A lone tyrosine, set in a loop among helices, marks the site on this target, a DNA-binding MarR family transcriptional regulator from Acidobacteriaceae.

Target sequence: MDESQRDQRYQQTRQALRAMKRILTHFRVLMDDELRPQGVTTAQMQVLFAVRNTPGSSGAQLARSCYITPQTTQALLKHLEEAGFIVRGKDPVNDRIVTARITPAGERLVQSVEKTVRGLQAGLWQGVTDSELTRFNALLERCLCNLDIADESAGGCR

Starting minibinder, 91 residues: MFFFFDFLEDYDPEELREVLKALKKAEKKYPGDLADLMNELQDYLEKNSPDLADKFQKQFHFFQFLGGGSPKEVRRFLRLFERQLKRRIDR

Structure prediction before any mutation:
């Protein structure tokens, strides 16, 4: 590979990293704009997804699955309940365990967020074929694999 | 990768060195329980570096929102945090 080809490759890799950063930043802004009118933070939304995916979860189970403190979990669940997105109940076997279930309003919020994501994806991937997307995902997986190797302890695992 | 943890540039390297020590201590204390590890780390940050705790928690919640909620992905998030701590400390 001659010097001109090395320079061109360097420019291409920098361009790719800039584009990835711009895409993710733009996605973050659009998601924040979707959540802001609902009065819901991304943290609250994360817990709501967990409740929807595992109906009847306890606060302790949600705290562990979301990797947040029990106190934070109770605050987030309280807000979601006050906003009408979940209801709390009792476990049918042990009624001292308080559980959470999504409401129709909570389900509509989840579906609205999912619809926004789908709309953003449709626009982002416009004109990209299924074959191109498959190849793109394969390249991303290779890059992720390279990062996993770099993260392993001394001695390299290549 | 620098997309996450860009805020570390705003902190004193000595403060970040103490955070790295706390992270390592939490990893040793809870080698098989990520939830307890994260709880221990977050408790340390809230007590000793509350502004950094807020930014760490917001970054983590966004990371989870992007689909990073599995134990493997949470471990990757923590390894990235550790790497960025080391880089900032070394500059």
């Amino acid at each position: 590979m001659d010097e001109s080809q090395r320079d061109q490759r360097y420019q291409q890799t920098r361009q790719a990293l800039r584009a990835m950063k711009r895409i993710l930043t733009h996605f973050r802004v659009l998601m924040d704009d979707e959540l802001r009118p609902q009065g819901v933070t991304t943290a609250q939304m994360q817990v709501l997804f967990a409740v929807r995916n595992t109906p009847g979860s306890s606060g302790a189970q949600l705290a562990r699955s979301c990797y947040i403190t029990p106190q934070t979990t109770q605050a987030l669940l309280k807000h979601l309940e006050e906003a009408g997105f979940i209801v709390r109940g009792k476990d049918p076997v042990n009624d001292r365990i308080v559980t959470a279930r999504i409401t129709p309003a909570g389900e509509r919020l989840v579906q609205s967020v999912e619809k926004t994501v789908r709309g953003l994806q449709a626009g982002l991937w416009q004109g990209v074929t299924d074959s191109e997307l498959t190849r793109f995902n394969a390249l991303l997986e290779r890059c992720l694999c390279n990062l996993d190797i770099a993260d392993e302890s001394a001695g390299g695992c290549r | 990768m620098f997309f996450f943890f860009d805020f570390l540039e705003d902190y004193d390297p000595e403060e970040l060195r103490e955070v790295l020590k706390a992270l390592k201590k939490a990893e040793k204390k809870y080698p098989g329980d990520l939830a307890d590890l994260m709880n221990e780390l977050q408790d340390y940050l809230e007590k000793n570096s509350p502004d950094l705790a807020d930014k760490f928690q917001k970054q983590f919640h966004f990371f989870q929102f992007l689909g990073g909620g599995s134990p493997k992905e949470v471990r990757r998030f923590l390894r990235l945090f550790e790497r960025q701590l080391k880089r900032r400390i070394d500059r």

Every structure and binding outcome here is computed, not measured. Each trial mutates the incumbent, the best binder design so far.

## Trial 1: Phe3, Gln64

The mutations are Phe3 to Val, in a loop, and Gln64 to His, in helix 4. The starting design has no reliable pose, so their original contacts are unknown. Binding is expected to increase, and the variant becomes the incumbent. His64 rests against target Gln46 and hydrogen-bonds to it, while Val3 makes no lasting contact, so the histidine seems the likelier contributor.

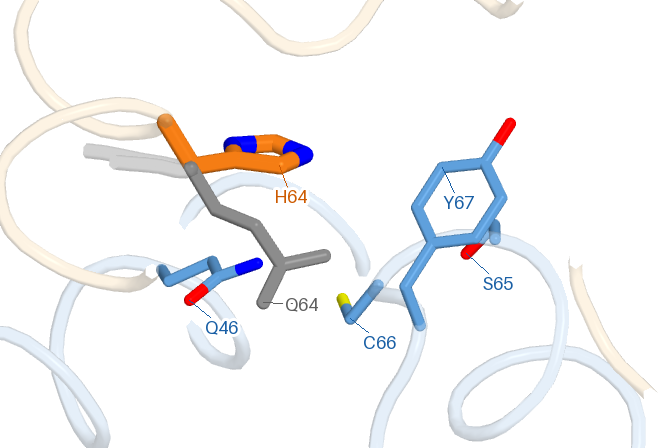
Gln64 to His, with the old side chain gray, the new one orange, and target Gln46, Ser65, Cys66 and Tyr67 blue. Here and below, any dashes link polar atoms that lie close in one sampled model; the text goes by what most predictions agree on, which may be fewer bonds.

## Trial 2: Phe4, Phe60, Lys72

Phe4 to Trp and Phe60 to Leu replace rings lying against target Lys21 and Tyr67, respectively. Lys72 to Asp alters a helix 5 residue that grazes target Glu141 and Asp148. With these installed, the binder is predicted to be inferior. It can no longer be placed reliably, perhaps because Asp72 repels the target's acids or Tyr67 loses an aromatic partner.

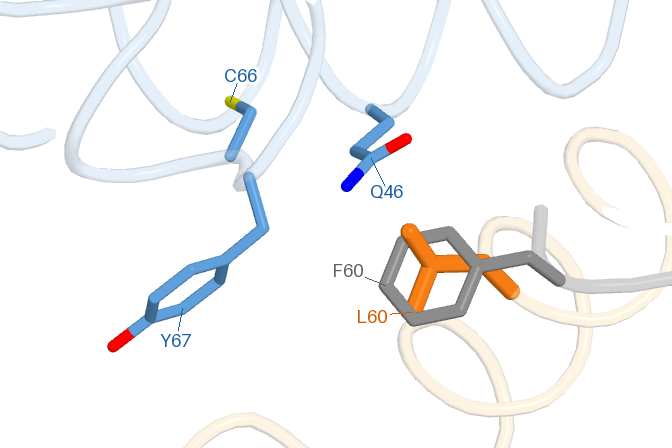
Phe60 to Leu, beside target Gln46, Cys66 and Tyr67.

## Trial 3: Phe2, Arg76

Phe2 to His changes a loop residue touching target Met20 and Leu24. Arg76 to Ala shortens a helix 5 side chain that lies along target Leu144 and Leu147 and pairs with Asp148. The variant is modelled as a far weaker binder than the incumbent. No dependable pose emerges, and the loss of arginine's reach and charge is a plausible cause.

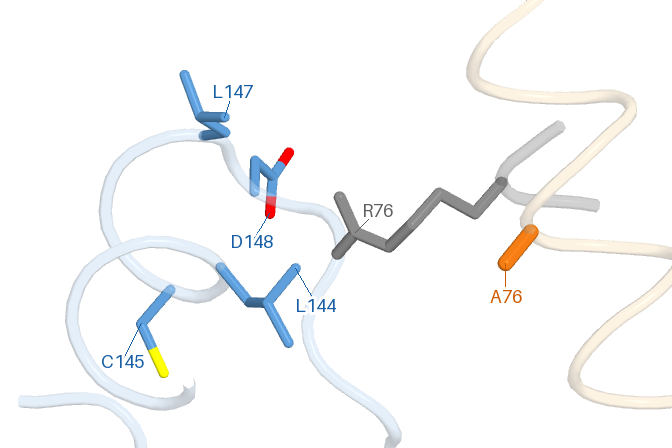
Arg76 to Ala, with target Leu144, Cys145, Leu147 and Asp148.

## Trial 4: Asn39, Lys58, Gln59

Asn39 to Gln lengthens a helix 3 residue touching target Thr69. In helix 4, Lys58 to Ala replaces a residue brushing target Arg28, and Gln59 to Asp one without a steady partner. The variant wins on predicted affinity and is carried forward.

Gln39 hydrogen-bonds to the backbone of target Ile68 and meets Pro70. Target Arg28 gains a salt bridge to Asp59 and a hydrogen bond to the Ala58 backbone, so trading a nearby positive charge for a negative one probably helps. Binder Glu46 also picks up a hydrogen bond to target Thr72, though His64 loses its bond to target Gln46.

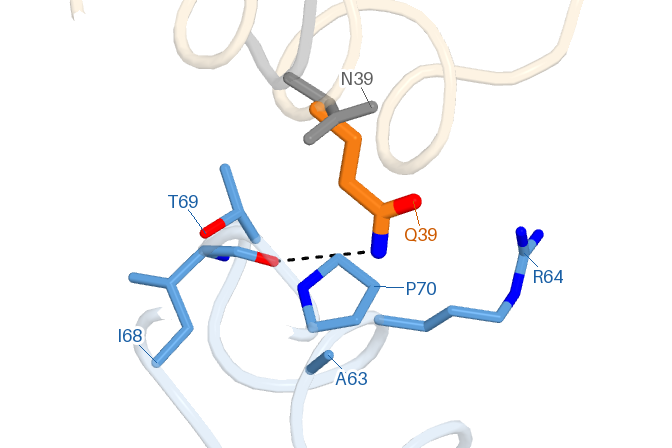
Asn39 to Gln, near target Ile68, Thr69 and Pro70.

## Trial 5: Asp6, Asp59, Arg83

Asp59 to Arg reverses the charge paired with target Arg28. Asp6 to Glu and Arg83 to Ala change residues that only skim target Lys21 and Leu147, respectively. Computed affinity sinks below the incumbent's. The pose becomes uncertain, as might follow from two arginines facing each other, though that mutation is not tested alone.

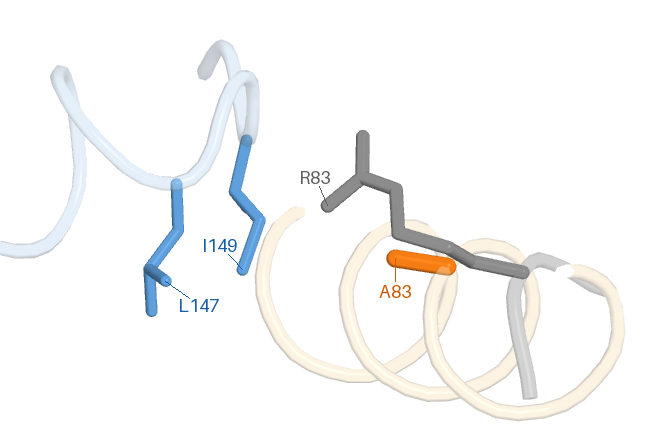
Arg83 to Ala, with target Leu147 and Ile149.

## Trial 6: His61, Gly69

His61 to Arg replaces a helix 4 residue that touches target Ala43 and hydrogen-bonds to Gln46. Gly69 to Ser alters a loop at the edge of target Tyr67. The predicted verdict is a roughly equivalent binder, so the incumbent stays. Arg61 hydrogen-bonds to target Thr42 instead, Ser69 remains peripheral, and His64 loses its packing against target Gln46. Gains and losses may cancel.

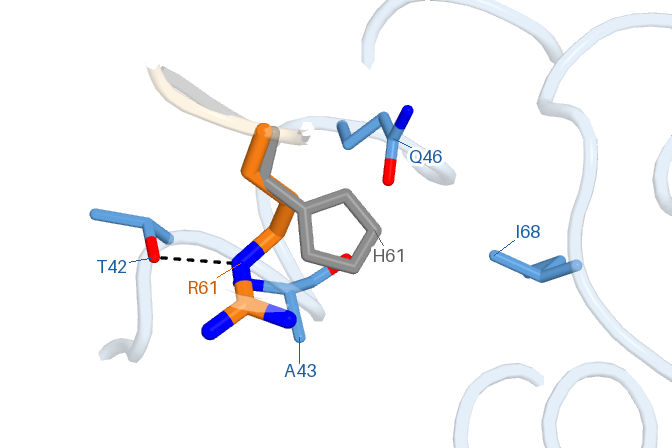
His61 to Arg, among target Thr42, Ala43, Gln46 and Ile68.

## Trial 7: Ala35, Glu46

In helix 3, Ala35 to Leu enlarges a residue nestled against target Arg64 and Tyr67, and Glu46 to Asp shortens the hydrogen-bond partner of target Thr72. Binding is expected to decrease. Asp46 scarcely reaches the target. Leu35 keeps the same neighbours, but binder Asp33 and Asp36 lose their salt bridges to Arg64, suggesting that the added bulk displaces it.

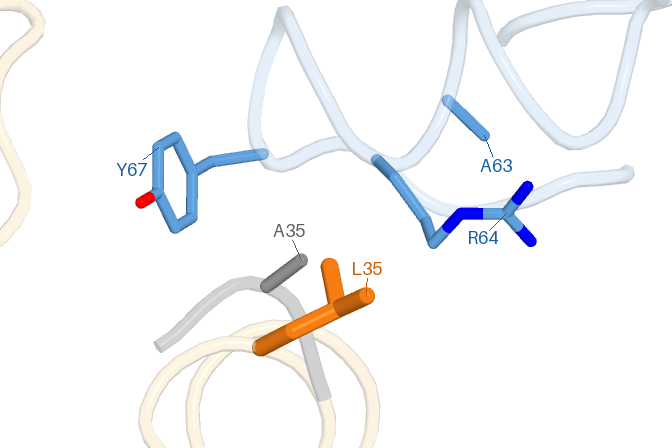
Ala35 to Leu, beside target Ala63, Arg64 and Tyr67.

## Trial 8: Glu46, His61

Glu46 to Arg and His61 to Gln replace residues hydrogen-bonded to target Thr72 and Gln46, respectively. With both installed, the binder is predicted to prove inferior. Arg46 finds no stable partner and Gln61 retains only the contact with target Ala43, so either missing hydrogen bond could be responsible.

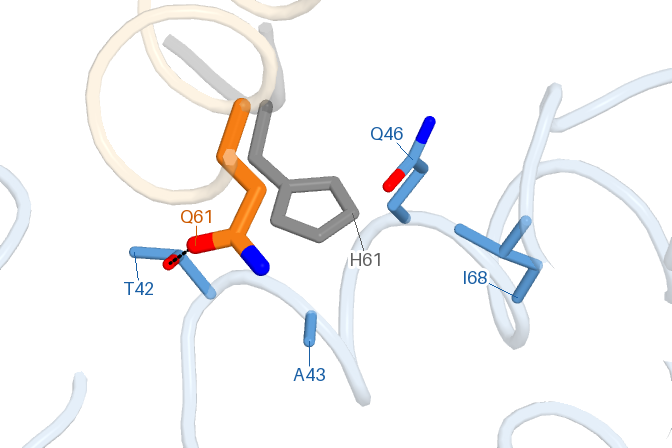
His61 to Gln, with target Thr42, Ala43, Gln46 and Ile68.

## Trial 9: Val3, Arg83

Val3 to Ile enlarges a loop residue now resting on target Lys21 and Leu24, and Arg83 to Tyr replaces one grazing target Leu147. The variant is modelled as neither clearly stronger nor weaker, and is not kept. Ile3 touches only Leu24 and Tyr83 makes no lasting contact, suggesting that these positions contribute little.

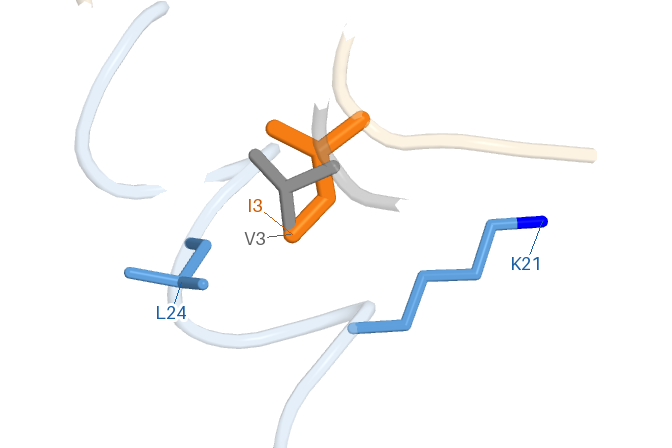
Val3 to Ile, near target Lys21 and Leu24.

## Trial 10: Leu34, Gln42, Phe60

Leu34 to Ile, Gln42 to Asn and Phe60 to His all border target Tyr67: the leucine and phenylalanine press against it, and the glutamine hydrogen-bonds to its backbone. Against the incumbent, the variant loses on predicted affinity. With no trustworthy pose, a poorer fit around the tyrosine is only an inference, and no single mutation can be blamed.

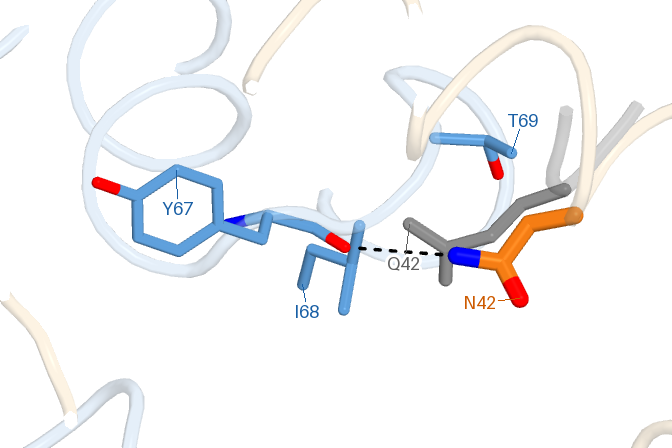
Gln42 to Asn, beside target Tyr67, Ile68 and Thr69.

## Trial 11: Gln57

The sole mutation is Gln57 to Leu, at a helix 4 position brushing target Thr72. Computed affinity rises, making this the incumbent. Leu57 only grazes target Ile68, but binder Gln42 gains a hydrogen bond to the backbone of target Thr69, and Phe65 meets target Phe49. The benefit may be indirect, with a nonpolar side chain letting the helices settle differently.

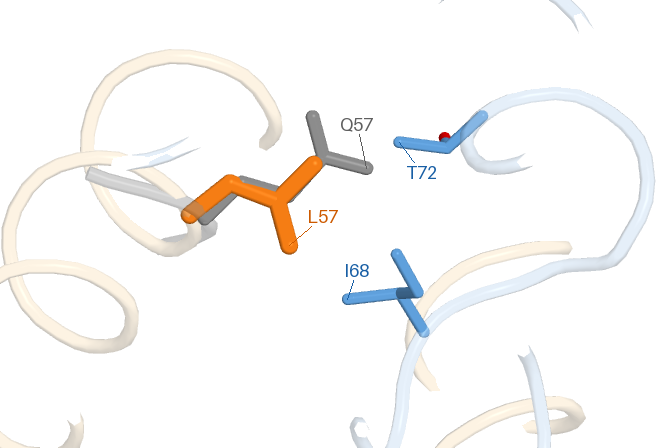
Gln57 to Leu, with target Ile68 and Thr72.

## Trial 12: Phe65, Ser70

Phe65 to Asn removes a helix 4 ring lodged among target Met31, Met45, Phe49, Val113 and Val117. Ser70 to Thr changes a loop residue skimming target Tyr67. The predicted verdict is an impaired binder. Asn65 merely brushes target Gln46, and a new salt bridge from Lys72 to target Asp148 apparently fails to offset the lost hydrophobic packing.

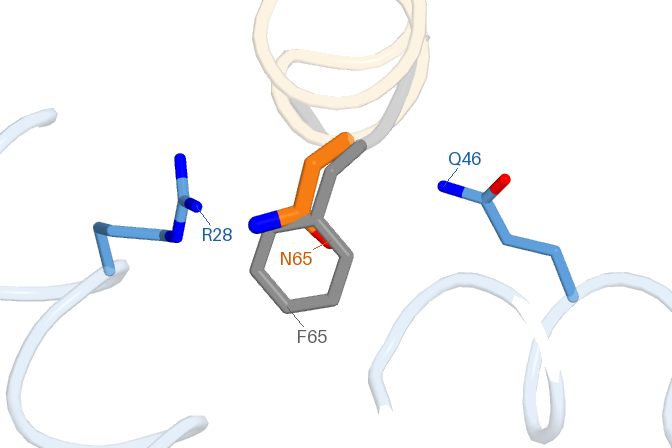
Phe65 to Asn near target Arg28 and Gln46, with the old binder overlaid on the new pose.

## Trial 13: His61, Phe65

His61 to Ser shrinks the residue contacting target Ala43 and Gln46, while Phe65 to Asn again takes the ring from its hydrophobic patch. Binding is expected to increase greatly, and both mutations are carried forward.

Ser61 hydrogen-bonds to target Thr42 and the Ala43 backbone. Asn65 now hydrogen-bonds to the Thr42 backbone and lies against target Gln46 and Phe49, while binder Leu57 and Phe62 reach target Ala43 and Phe27, respectively. Given trial 12, the small serine probably lets helix 4 approach closely enough for the asparagine to find a partner, although Ser61 is never tested alone.

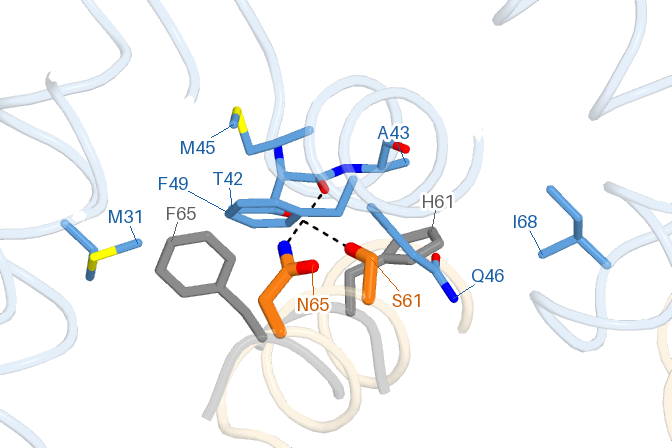
His61 to Ser and Phe65 to Asn, among target Met31, Thr42, Ala43, Gln46 and Phe49.

## Trial 14: Gln42

Gln42 to Leu replaces the helix 3 amide that hydrogen-bonds to the backbone of target Tyr67. With leucine installed, the binder is predicted to be far inferior. Leu42 sits against target Ile68, but its side chain cannot hydrogen-bond. Since this is the only mutation, the polar link appears to matter more than the packing gained.

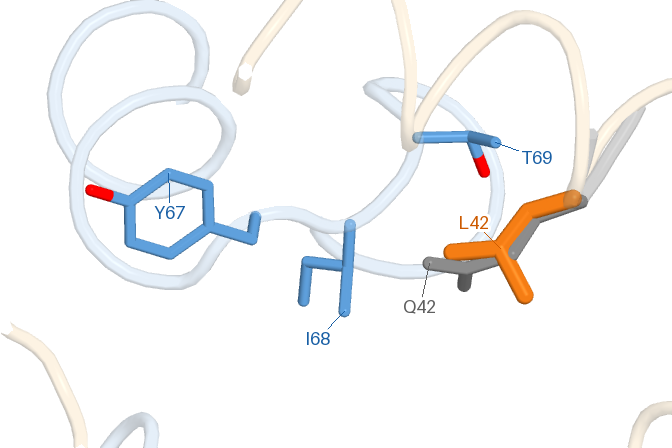
Gln42 to Leu, with target Tyr67, Ile68 and Thr69.

## Trial 15: Phe2, Leu80, Arg88

Phe2 to Ser removes a ring lying on target Leu24, Thr25 and Arg28. Leu80 to Ser and Arg88 to Glu change helix 5 residues with no regular target partner. The variant is modelled as the stronger binder and becomes the incumbent. None of the new residues holds a target contact, so the contacts do not explain the gain.

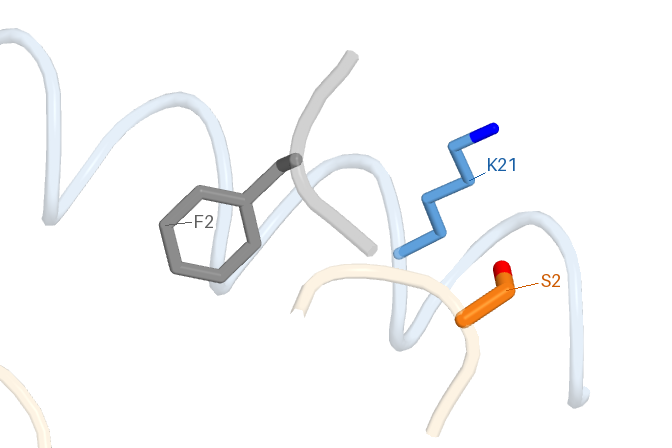
Phe2 to Ser near target Lys21, with the old binder overlaid on the new pose.

## Trial 16: Gln42, Phe60, Arg79

Gln42 to Ile and Phe60 to Met replace partners of target Tyr67. Arg79 to Met neutralizes a helix 5 residue that pairs with target Asp148 and touches Asp151 and Ala154. Computed affinity sinks far below the incumbent's. No reliable pose remains. Trial 14 suggests that losing the glutamine could suffice, though the other mutations may contribute.

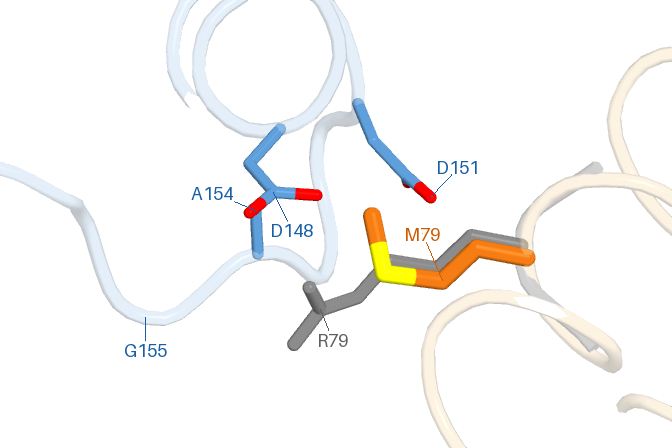
Arg79 to Met near target Asp148, Asp151, Ala154 and Gly155, with the variant overlaid on the earlier design's pose.

## Trial 17: Met1, Phe60, Arg79

Met1 to Ile alters a terminal residue without steady contacts, Phe60 to Leu a neighbour of target Tyr67, and Arg79 to Tyr a partner of target Asp148. The variant loses heavily on predicted affinity. Ile1 grazes target Lys21, Leu60 only skims the Tyr67 loop, and Tyr79 holds no contact. Looser packing and the missing salt bridge are both plausible causes.

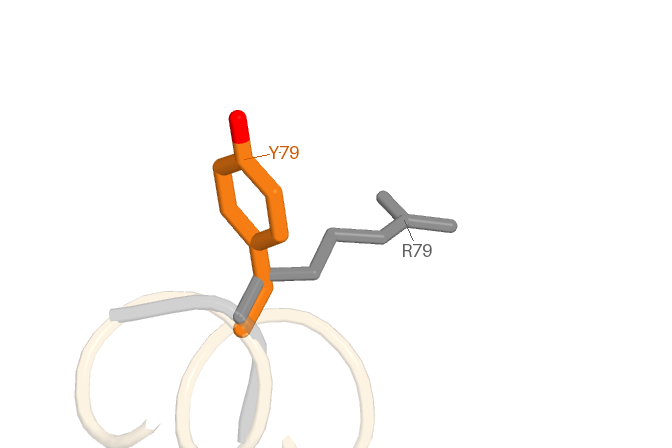
Arg79 to Tyr, with the old binder overlaid on the new pose and no target residue close enough to draw.

## What this target wants

The best design overall comes from trial 15 and is predicted to bind far better than the start, with a confidently modelled interface. It carries Ser2, Val3, Gln39, Leu57, Ala58, Asp59, Ser61, His64, Asn65, Ser80 and Glu88.

Final sequence: MSVFFDFLEDYDPEELREVLKALKKAEKKYPGDLADLMQELQDYLEKNSPDLADKFLADFSFFHNLGGGSPKEVRRFLRSFERQLKREIDR

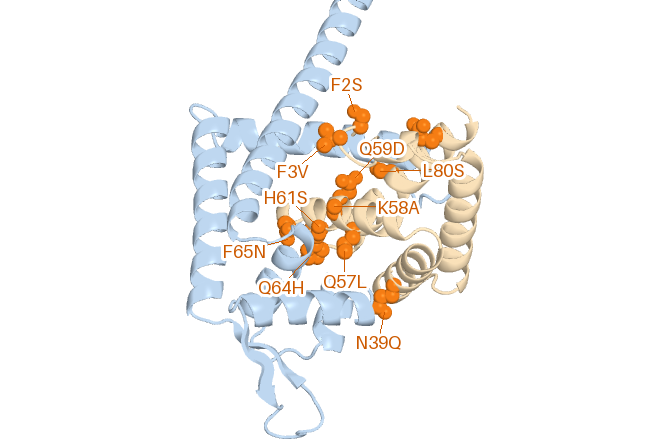
The final complex, with the target pale blue, the binder pale orange and side chains that differ from the start as orange spheres.

The predictions favor surrounding target Tyr67 with nonpolar binder residues (Leu34, Ala35, Met38, Phe60 and Val74) while Gln39 and Gln42 hydrogen-bond to its loop's backbone. Gln42 and Leu57 have the cleanest support, since each position is tested alone. At target Thr42, Ala43 and Gln46, the favored partners are polar: a small Ser61 together with Asn65, alongside His64.

They also favor complementary charges and hydrogen bonds: binder Asp59 for target Arg28, Asp33 and Asp36 for target Arg64, Glu46 for target Thr69 and Thr72, and Lys72, Arg76 and Arg79 for target Glu141 and Asp148. The clearest thing to avoid is a nonpolar residue at binder position 42. On the weaker evidence of combined mutations, the predictions also disfavor replacing Phe60, enlarging Ala35, shortening Glu46, removing or reversing the paired charges, and introducing Asn65 while His61 remains.